# Tuning an antibody Fv against an archaeal DUF2769 domain-containing protein

Target sequence: MEKFLQIAKSMEGMSKEELAKSLEGKKSMCICGNCPSYDECTKNKEELLFCAIGKSECMITMKGCVCPSCPVTSDMGLTHSYFCTRGSEKQQRGM

Starting Fv (heavy chain H: and light chain L:, each numbered sequentially): VH: DVQLKQSGSSLVQPSQSLSVTCTVSGFSLTIHQDHWVRQSPGKGLEWLGVIWEEDFTLYNAAFISRLSITKDNSKSQVFFKMNSLQARDTAIYYCARQTTKPEYDHFKFYWGQGTSVTVSS VL: DIQVTQTPSSLSASLGGKVTITCKTSQDVKILLAWYQHKPGKGPRLLIHYATILQPGIPSRFSGSGSGRDYSFSISNLEPEDIATYYCLQFFTQGTFGGGTKLEIK

The predicted pose of the binder on its target:
């Protein structure tokens, strides 16, 4: 089973508290705040972890994507990118 | 599986342009970014820039005024052009692909064979 | 731009010995720092990713540590095949290599 699918299945088995703690840990590894595309809107809203949480509420003008180099990509086995404008890994897989 | 083949001129006159084409095979068209790196005798490795599959680019600030990276996804080709070459630009120029596909190693770049470029004085 | 200062620029060490190379970045790169081995006529070889994680197939005598702006790379039990130039690479934003460390073994 692919790494992301194993992790997604594992997260479905978590309690609400376990999931929140897991997501908070992933935010600490998140590098979205230093992406060329991270703007004042995303900064002011303190948005992170688009790959797991979903598309930004902001109107982002893309200037590149650092997600392939992000520790969360390796940690979760992510295969997509541009999460801040295209949605989470699950959403981009149609899950 | 994944192979990057580079083609382009190896001898350049001062103030002329360098063009290198990187052709990728053994890779399905998915999310990727293509980097360009050079290795010069006195300076070692220098990162030059990157292009994403949607044509976004980011360039090393020292090169931004004379560097252009473009691509043709239908041919699996990335084009590197650098203008106004001088003797200090003599180096081996590499393309390298980074991908997020699960069957590829996220930590590994797939490197071209390099293009040895000499700028005669 | 993030500046990367790699020291020393060269090292000479004995077989079976240990060497340590450091990279200091001008700002926090949040462990997005890799270590590469480069030998003439070959493309760079990734040894360590995310400051501490060994690539598959890389011997455990290679190690990395650090966080923030300060990163270290060590090779213990030096072998003849370790003769190379070593580079750190920050990839937090655009990539920046350190200046390199040429390792010689006596």

All structures and binding effects here are computed, and none has been tested experimentally.

## Mutant 1

H:Lys101 in CDR-H3 has no lasting contact with the target. What does H:Lys101 to Arg do?

Prediction: The mutation is predicted to be harmless, and the starting design remains the template, the best design so far. Arginine keeps the positive charge and likewise finds no steady partner.

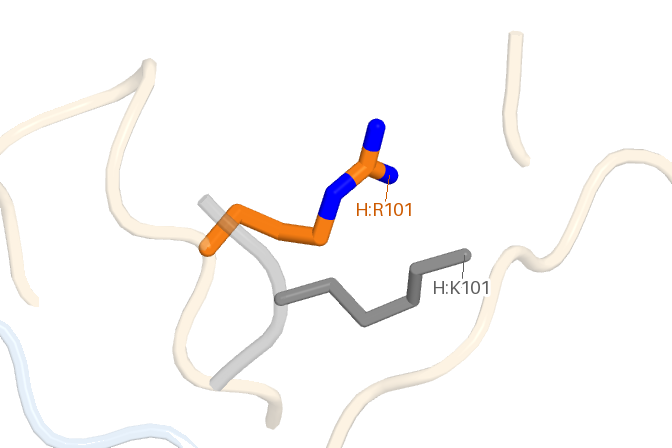
H:Lys101 to Arg, with the old side chain gray and the new orange; target residues, blue in other close-ups, are too distant to draw. Each close-up shows one of several predicted models, with close polar atoms joined by dashes; the text counts only contacts that most of the models share.

## Mutant 2

H:Phe56 in CDR-H2 lies against target Met62, Lys63, Gly64 and Tyr82, and H:Thr100 in CDR-H3 against target Pro68. What follows from H:Phe56 to Val with H:Thr100 to Asn?

Prediction: This mutant is expected to be a weaker binder and is dropped. It cannot be placed reliably on the target. Losing the broad aromatic contact may matter, but neither mutation is tested alone.

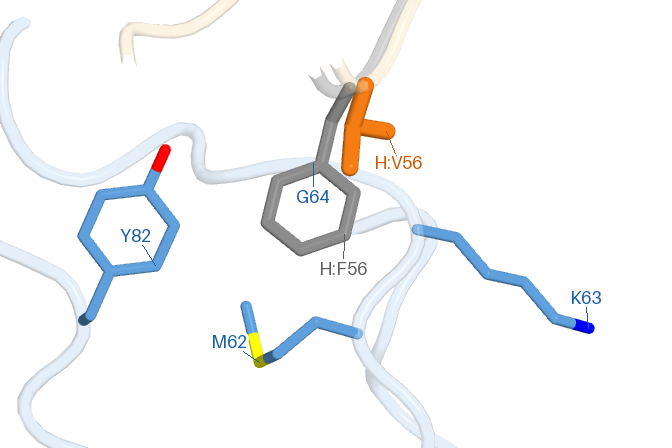
H:Phe56 to Val, overlaid on the template's pose beside target Met62, Lys63, Gly64 and Tyr82.

## Mutant 3

H:Gln98 in CDR-H3 hydrogen-bonds to target Ser69. How does H:Gln98 to Leu fare?

Prediction: It is superior by the score and becomes the template. Leucine rests on target Pro68, whose nonpolar ring probably offers more than the lost hydrogen bond. Elsewhere, H:Gln33 gains a hydrogen bond to the target Cys65 backbone, H:Glu53 meets target Tyr82, and H:Asp105 meets target Lys3.

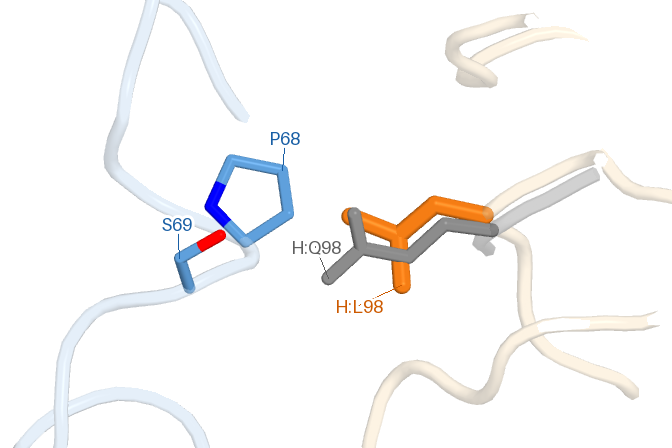
H:Gln98 to Leu, with target Pro68 and Ser69.

## Mutant 4

In CDR-H2, H:Trp52 covers target Gly64 and Cys65 and hydrogen-bonds to the latter's backbone, while H:Phe56 touches target Met62, Lys63, Gly64 and Tyr82. What if both become Tyr?

Prediction: The pair is predicted to be helpful and enters the template. H:Tyr52 keeps only target Gly64, and H:Tyr56 only target Lys63. However, H:Glu54 now hydrogen-bonds to target Tyr82 and the Gly64 backbone, and H:Glu53 takes over its salt bridge to target Arg86. This polar network may outweigh the lost packing.

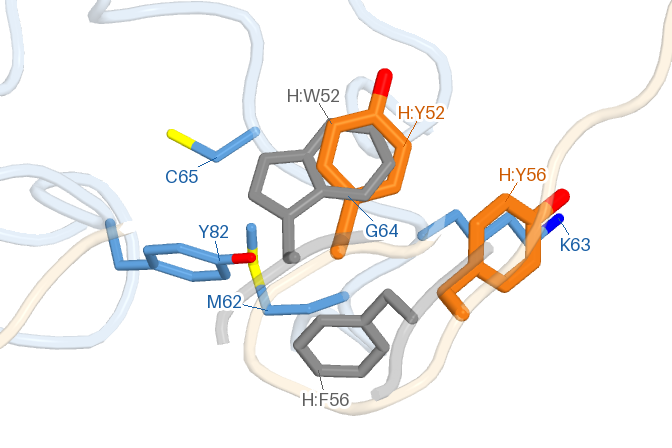
H:Trp52 to Tyr and H:Phe56 to Tyr, with target Met62, Lys63, Gly64, Cys65 and Tyr82.

## Mutant 5

In CDR-H3, H:Tyr104 grazes target Thr79 and H:His106 has no stable contact. What happens with H:Tyr104 to Glu and H:His106 to Arg?

Prediction: A much weaker binder is expected, so the template stands. No trustworthy pose emerges. The new charges might disturb the loop's shape, but the contacts offer no explanation.

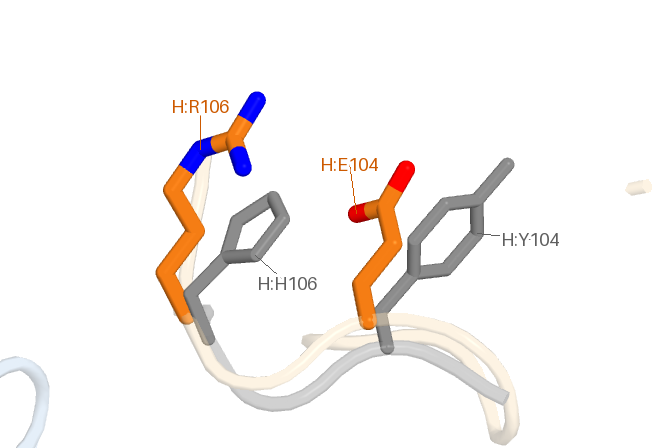
H:Tyr104 to Glu and H:His106 to Arg, with no target residue near enough to draw.

## Mutant 6

H:Leu58 in CDR-H2 has no consistent target partner. Does H:Leu58 to Gln matter?

Prediction: The mutation is predicted to be harmful and is discarded. Glutamine brushes target Pro36, which H:Tyr56 now also contacts. A polar amide may suit the proline's surroundings poorly, though the evidence is thin.

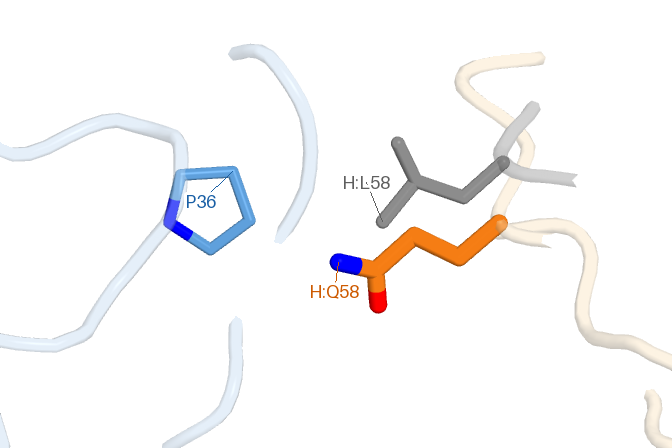
H:Leu58 to Gln, with target Pro36.

## Mutant 7

H:Ile31 in CDR-H1 touches target Ser81 and Tyr82, H:Glu103 in CDR-H3 has no steady partner, and L:Phe92 in CDR-L3 touches target Asn34. What comes of H:Ile31 to Val, H:Glu103 to Asp and L:Phe92 to Leu?

Prediction: This mutant is expected to be a stronger binder and becomes the template. H:Val31 keeps both contacts and H:Asp103 stays free. L:Leu92 reaches target Ile31 as well as Asn34, and L:Leu32 gains target Ser69. Smaller side chains may fit more snugly, but no single mutation can be credited.

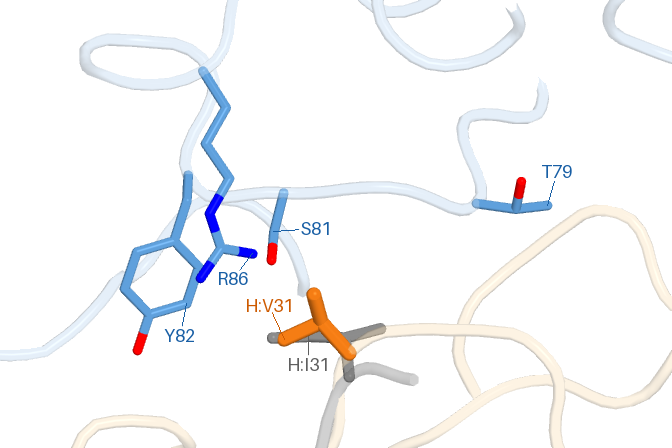
H:Ile31 to Val, with target Thr79, Ser81, Tyr82 and Arg86.

## Mutant 8

H:Leu58 still lacks a steady partner, while H:Thr100 now rests on target Thr79. How does H:Leu58 to Gln fare alongside H:Thr100 to Val?

Prediction: The combination is inferior by the score and is dropped. Valine keeps target Thr79, glutamine again skims target Pro36, and H:Asp105 loses target Lys3. Mutant 6 makes glutamine the likelier cause.

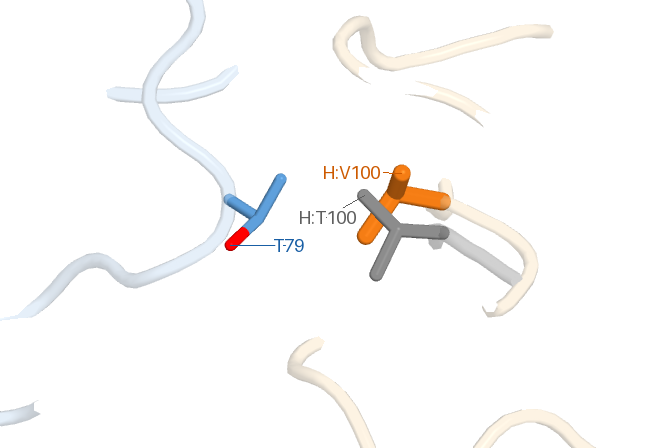
H:Thr100 to Val, with target Thr79.

## Mutant 9

H:His106 makes no lasting target contact. What does H:His106 to Arg do alone?

Prediction: It is about level by the score, leaving the template unchanged. Arginine also goes unpartnered, and H:Val31 loses target Ser81. This points to H:Tyr104 to Glu, or the pairing, as the trouble in mutant 5.

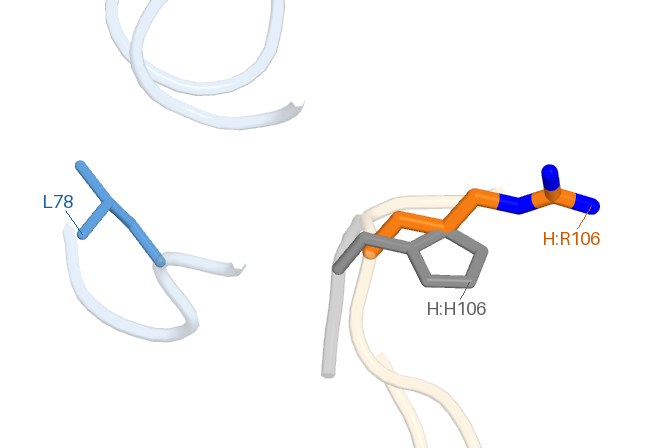
H:His106 to Arg, with target Leu78.

## Mutant 10

H:Tyr52 lies on target Gly64, H:Tyr104 grazes target Thr79, and H:His106 has no steady partner. What results from H:Tyr52 to Glu, H:Tyr104 to Glu and H:His106 to Arg?

Prediction: Together they are predicted to be very harmful, and none is kept. H:Glu52 retains target Gly64 and hydrogen-bonds to target Tyr82 and the Cys65 backbone, while H:Glu54 trades its hydrogen bonds for a salt bridge to target Arg86. H:Glu104 has no steady contact, and H:Arg106 brushes target Ser74. The CDR-H3 pair shared with mutant 5 probably contributes.

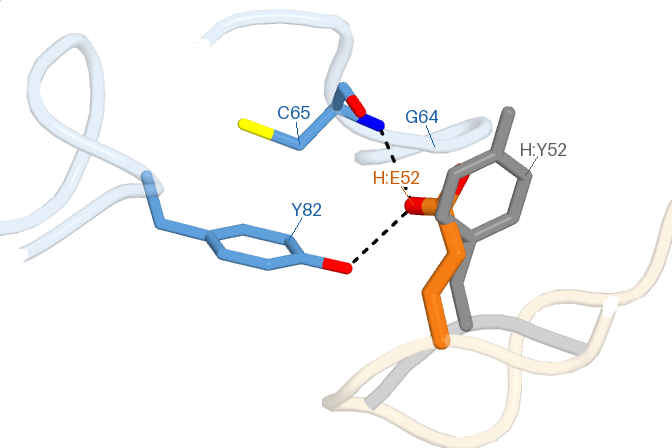
H:Tyr52 to Glu in the triple mutant, with target Gly64, Cys65 and Tyr82.

## Mutant 11

What if H:Tyr52 to Glu, replacing the ring on target Gly64, is the only mutation?

Prediction: A weaker binder is expected, though less severely so than mutant 10, and the template stays. Glutamate makes the same new hydrogen bonds, and H:Glu54 again loses its own to target Gly64 and Tyr82. The neighboring carboxylates may repel each other and compete for one site.

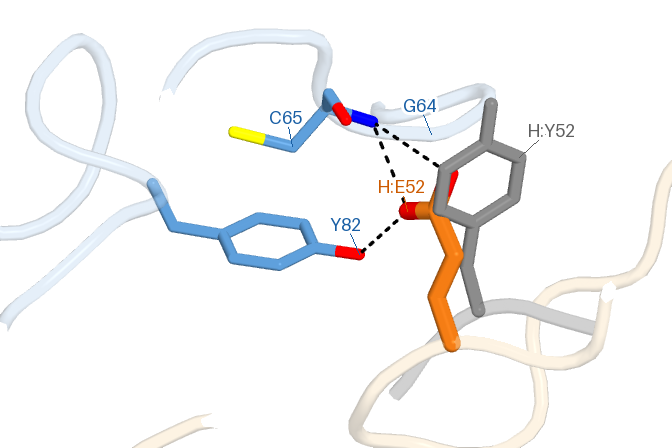
H:Tyr52 to Glu alone, with target Gly64, Cys65 and Tyr82.

## Mutant 12

H:Thr100 sits against target Thr79. What is the effect of H:Thr100 to Arg?

Prediction: By the score it is inferior, and threonine stays. Arginine keeps target Thr79 and hydrogen-bonds to its backbone. Despite other new contacts, H:Glu53 loses its salt bridge to target Arg86, and H:Glu54 its bond to target Gly64. The long, charged side chain may shift the CDR-H2 network.

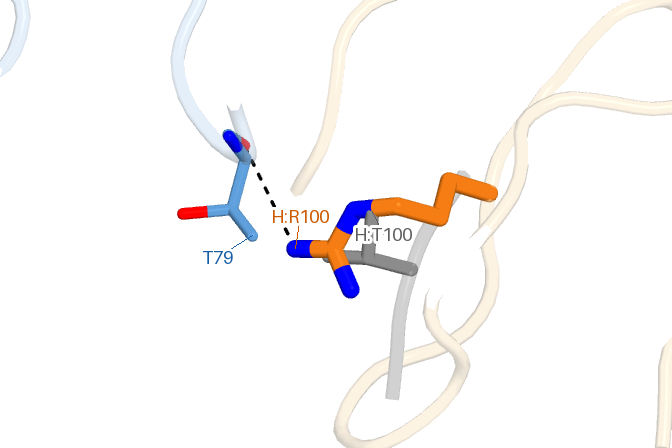
H:Thr100 to Arg, with target Thr79.

## Mutant 13

H:Phe107 in CDR-H3 contacts target Pro68, Thr73 and Thr79. How does H:Phe107 to Gly turn out?

Prediction: It is predicted to be harmful and is not kept. Glycine only skims target Pro68. H:Thr100, H:His106 and H:Pro102 pick up the ring's former partners, but apparently cannot replace its nonpolar bulk. Glycine may also loosen the loop.

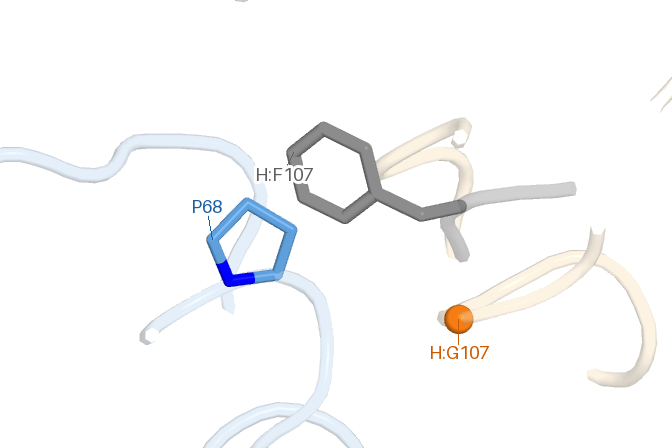
H:Phe107 to Gly beside target Pro68, with the template overlaid on the new pose.

## Mutant 14

H:Thr100 touches target Thr79, H:Lys108 in CDR-H3 has no steady partner, and L:Leu32 in CDR-L1 touches target Ile31, Ser69 and Pro71. What about H:Thr100 to Val, H:Lys108 to Ile and L:Leu32 to Val?

Prediction: The set is predicted to be harmless but no better, so the template stays. H:Val100 keeps its contact and H:Ile108 remains free. The shorter L:Val32 loses target Ile31, which L:Lys30 picks up, and the L:Phe91 backbone hydrogen-bonds to target Ser69. Gains and losses plausibly cancel.

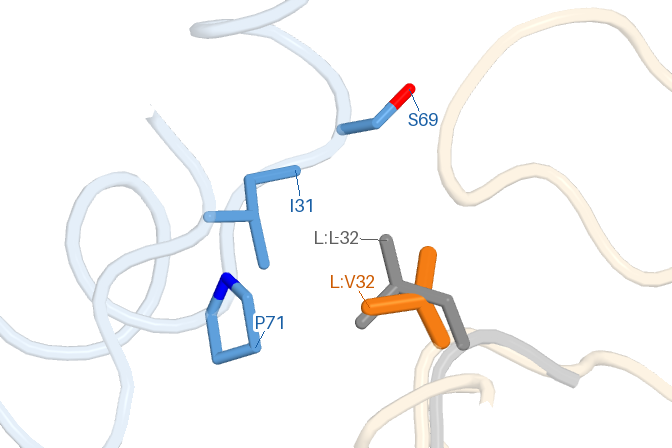
L:Leu32 to Val, with target Ile31, Ser69 and Pro71.

## Mutant 15

L:Leu92 lies against target Ile31 and Asn34. What does L:Leu92 to Gln bring?

Prediction: This mutant is expected to be a weaker binder and is set aside. Glutamine only grazes target Asn34, and L:Leu32 loses target Ser69. An amide is probably a poor partner for the target's nonpolar Ile31.

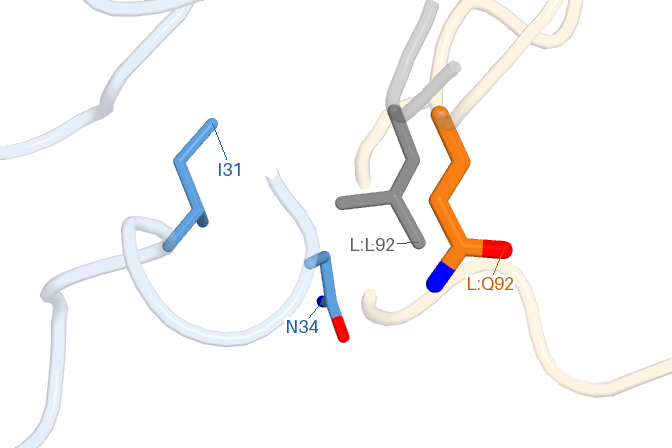
L:Leu92 to Gln, with target Ile31 and Asn34.

## The final design

Mutant 7 is the best overall. Its interface is confidently modeled, and it is expected to be a much stronger binder than the start. It carries H:Ile31 to Val, H:Trp52 to Tyr, H:Phe56 to Tyr, H:Gln98 to Leu, H:Glu103 to Asp and L:Phe92 to Leu.

Final sequence: VH: DVQLKQSGSSLVQPSQSLSVTCTVSGFSLTVHQDHWVRQSPGKGLEWLGVIYEEDYTLYNAAFISRLSITKDNSKSQVFFKMNSLQARDTAIYYCARLTTKPDYDHFKFYWGQGTSVTVSS VL: DIQVTQTPSSLSASLGGKVTITCKTSQDVKILLAWYQHKPGKGPRLLIHYATILQPGIPSRFSGSGSGRDYSFSISNLEPEDIATYYCLQFLTQGTFGGGTKLEIK

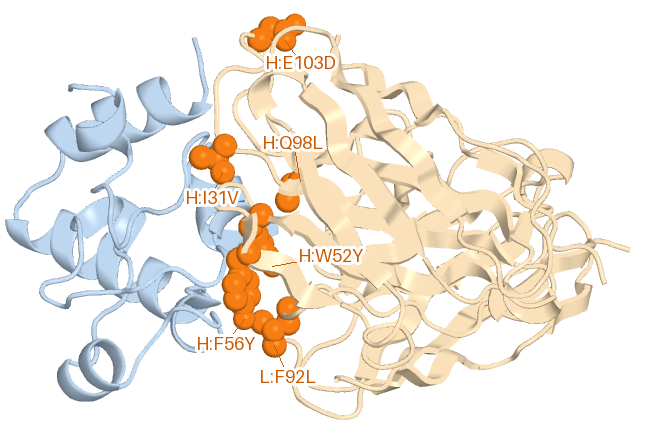
The final complex, with the target pale blue, the binder pale orange and the mutated side chains as orange spheres.

## What this target wants

The predictions favor nonpolar side chains against the target's helical residues: H:Leu98 and H:Phe107 on Pro68, L:Leu32 on Pro71, and L:Leu92 on Ile31. L:Tyr50, never varied, adds packing and hydrogen bonds to the backbone of target Ser69 and Cys70.

Against the target's loops, they favor H:Tyr52 and H:Tyr56 together, with acidic H:Glu53 pairing with Arg86 and H:Glu54 bonding to Gly64 and Tyr82. A compact residue such as H:Thr100 suits target Thr79.

They disfavor glutamine in place of H:Leu58 or L:Leu92, glutamate for H:Tyr52, arginine for H:Thr100 and glycine for H:Phe107. H:Tyr104 to Glu with H:His106 to Arg appears in both of the largest predicted setbacks. Extra hydrogen bonds bring no predicted benefit in the mutants where the existing CDR-H2 network gives way.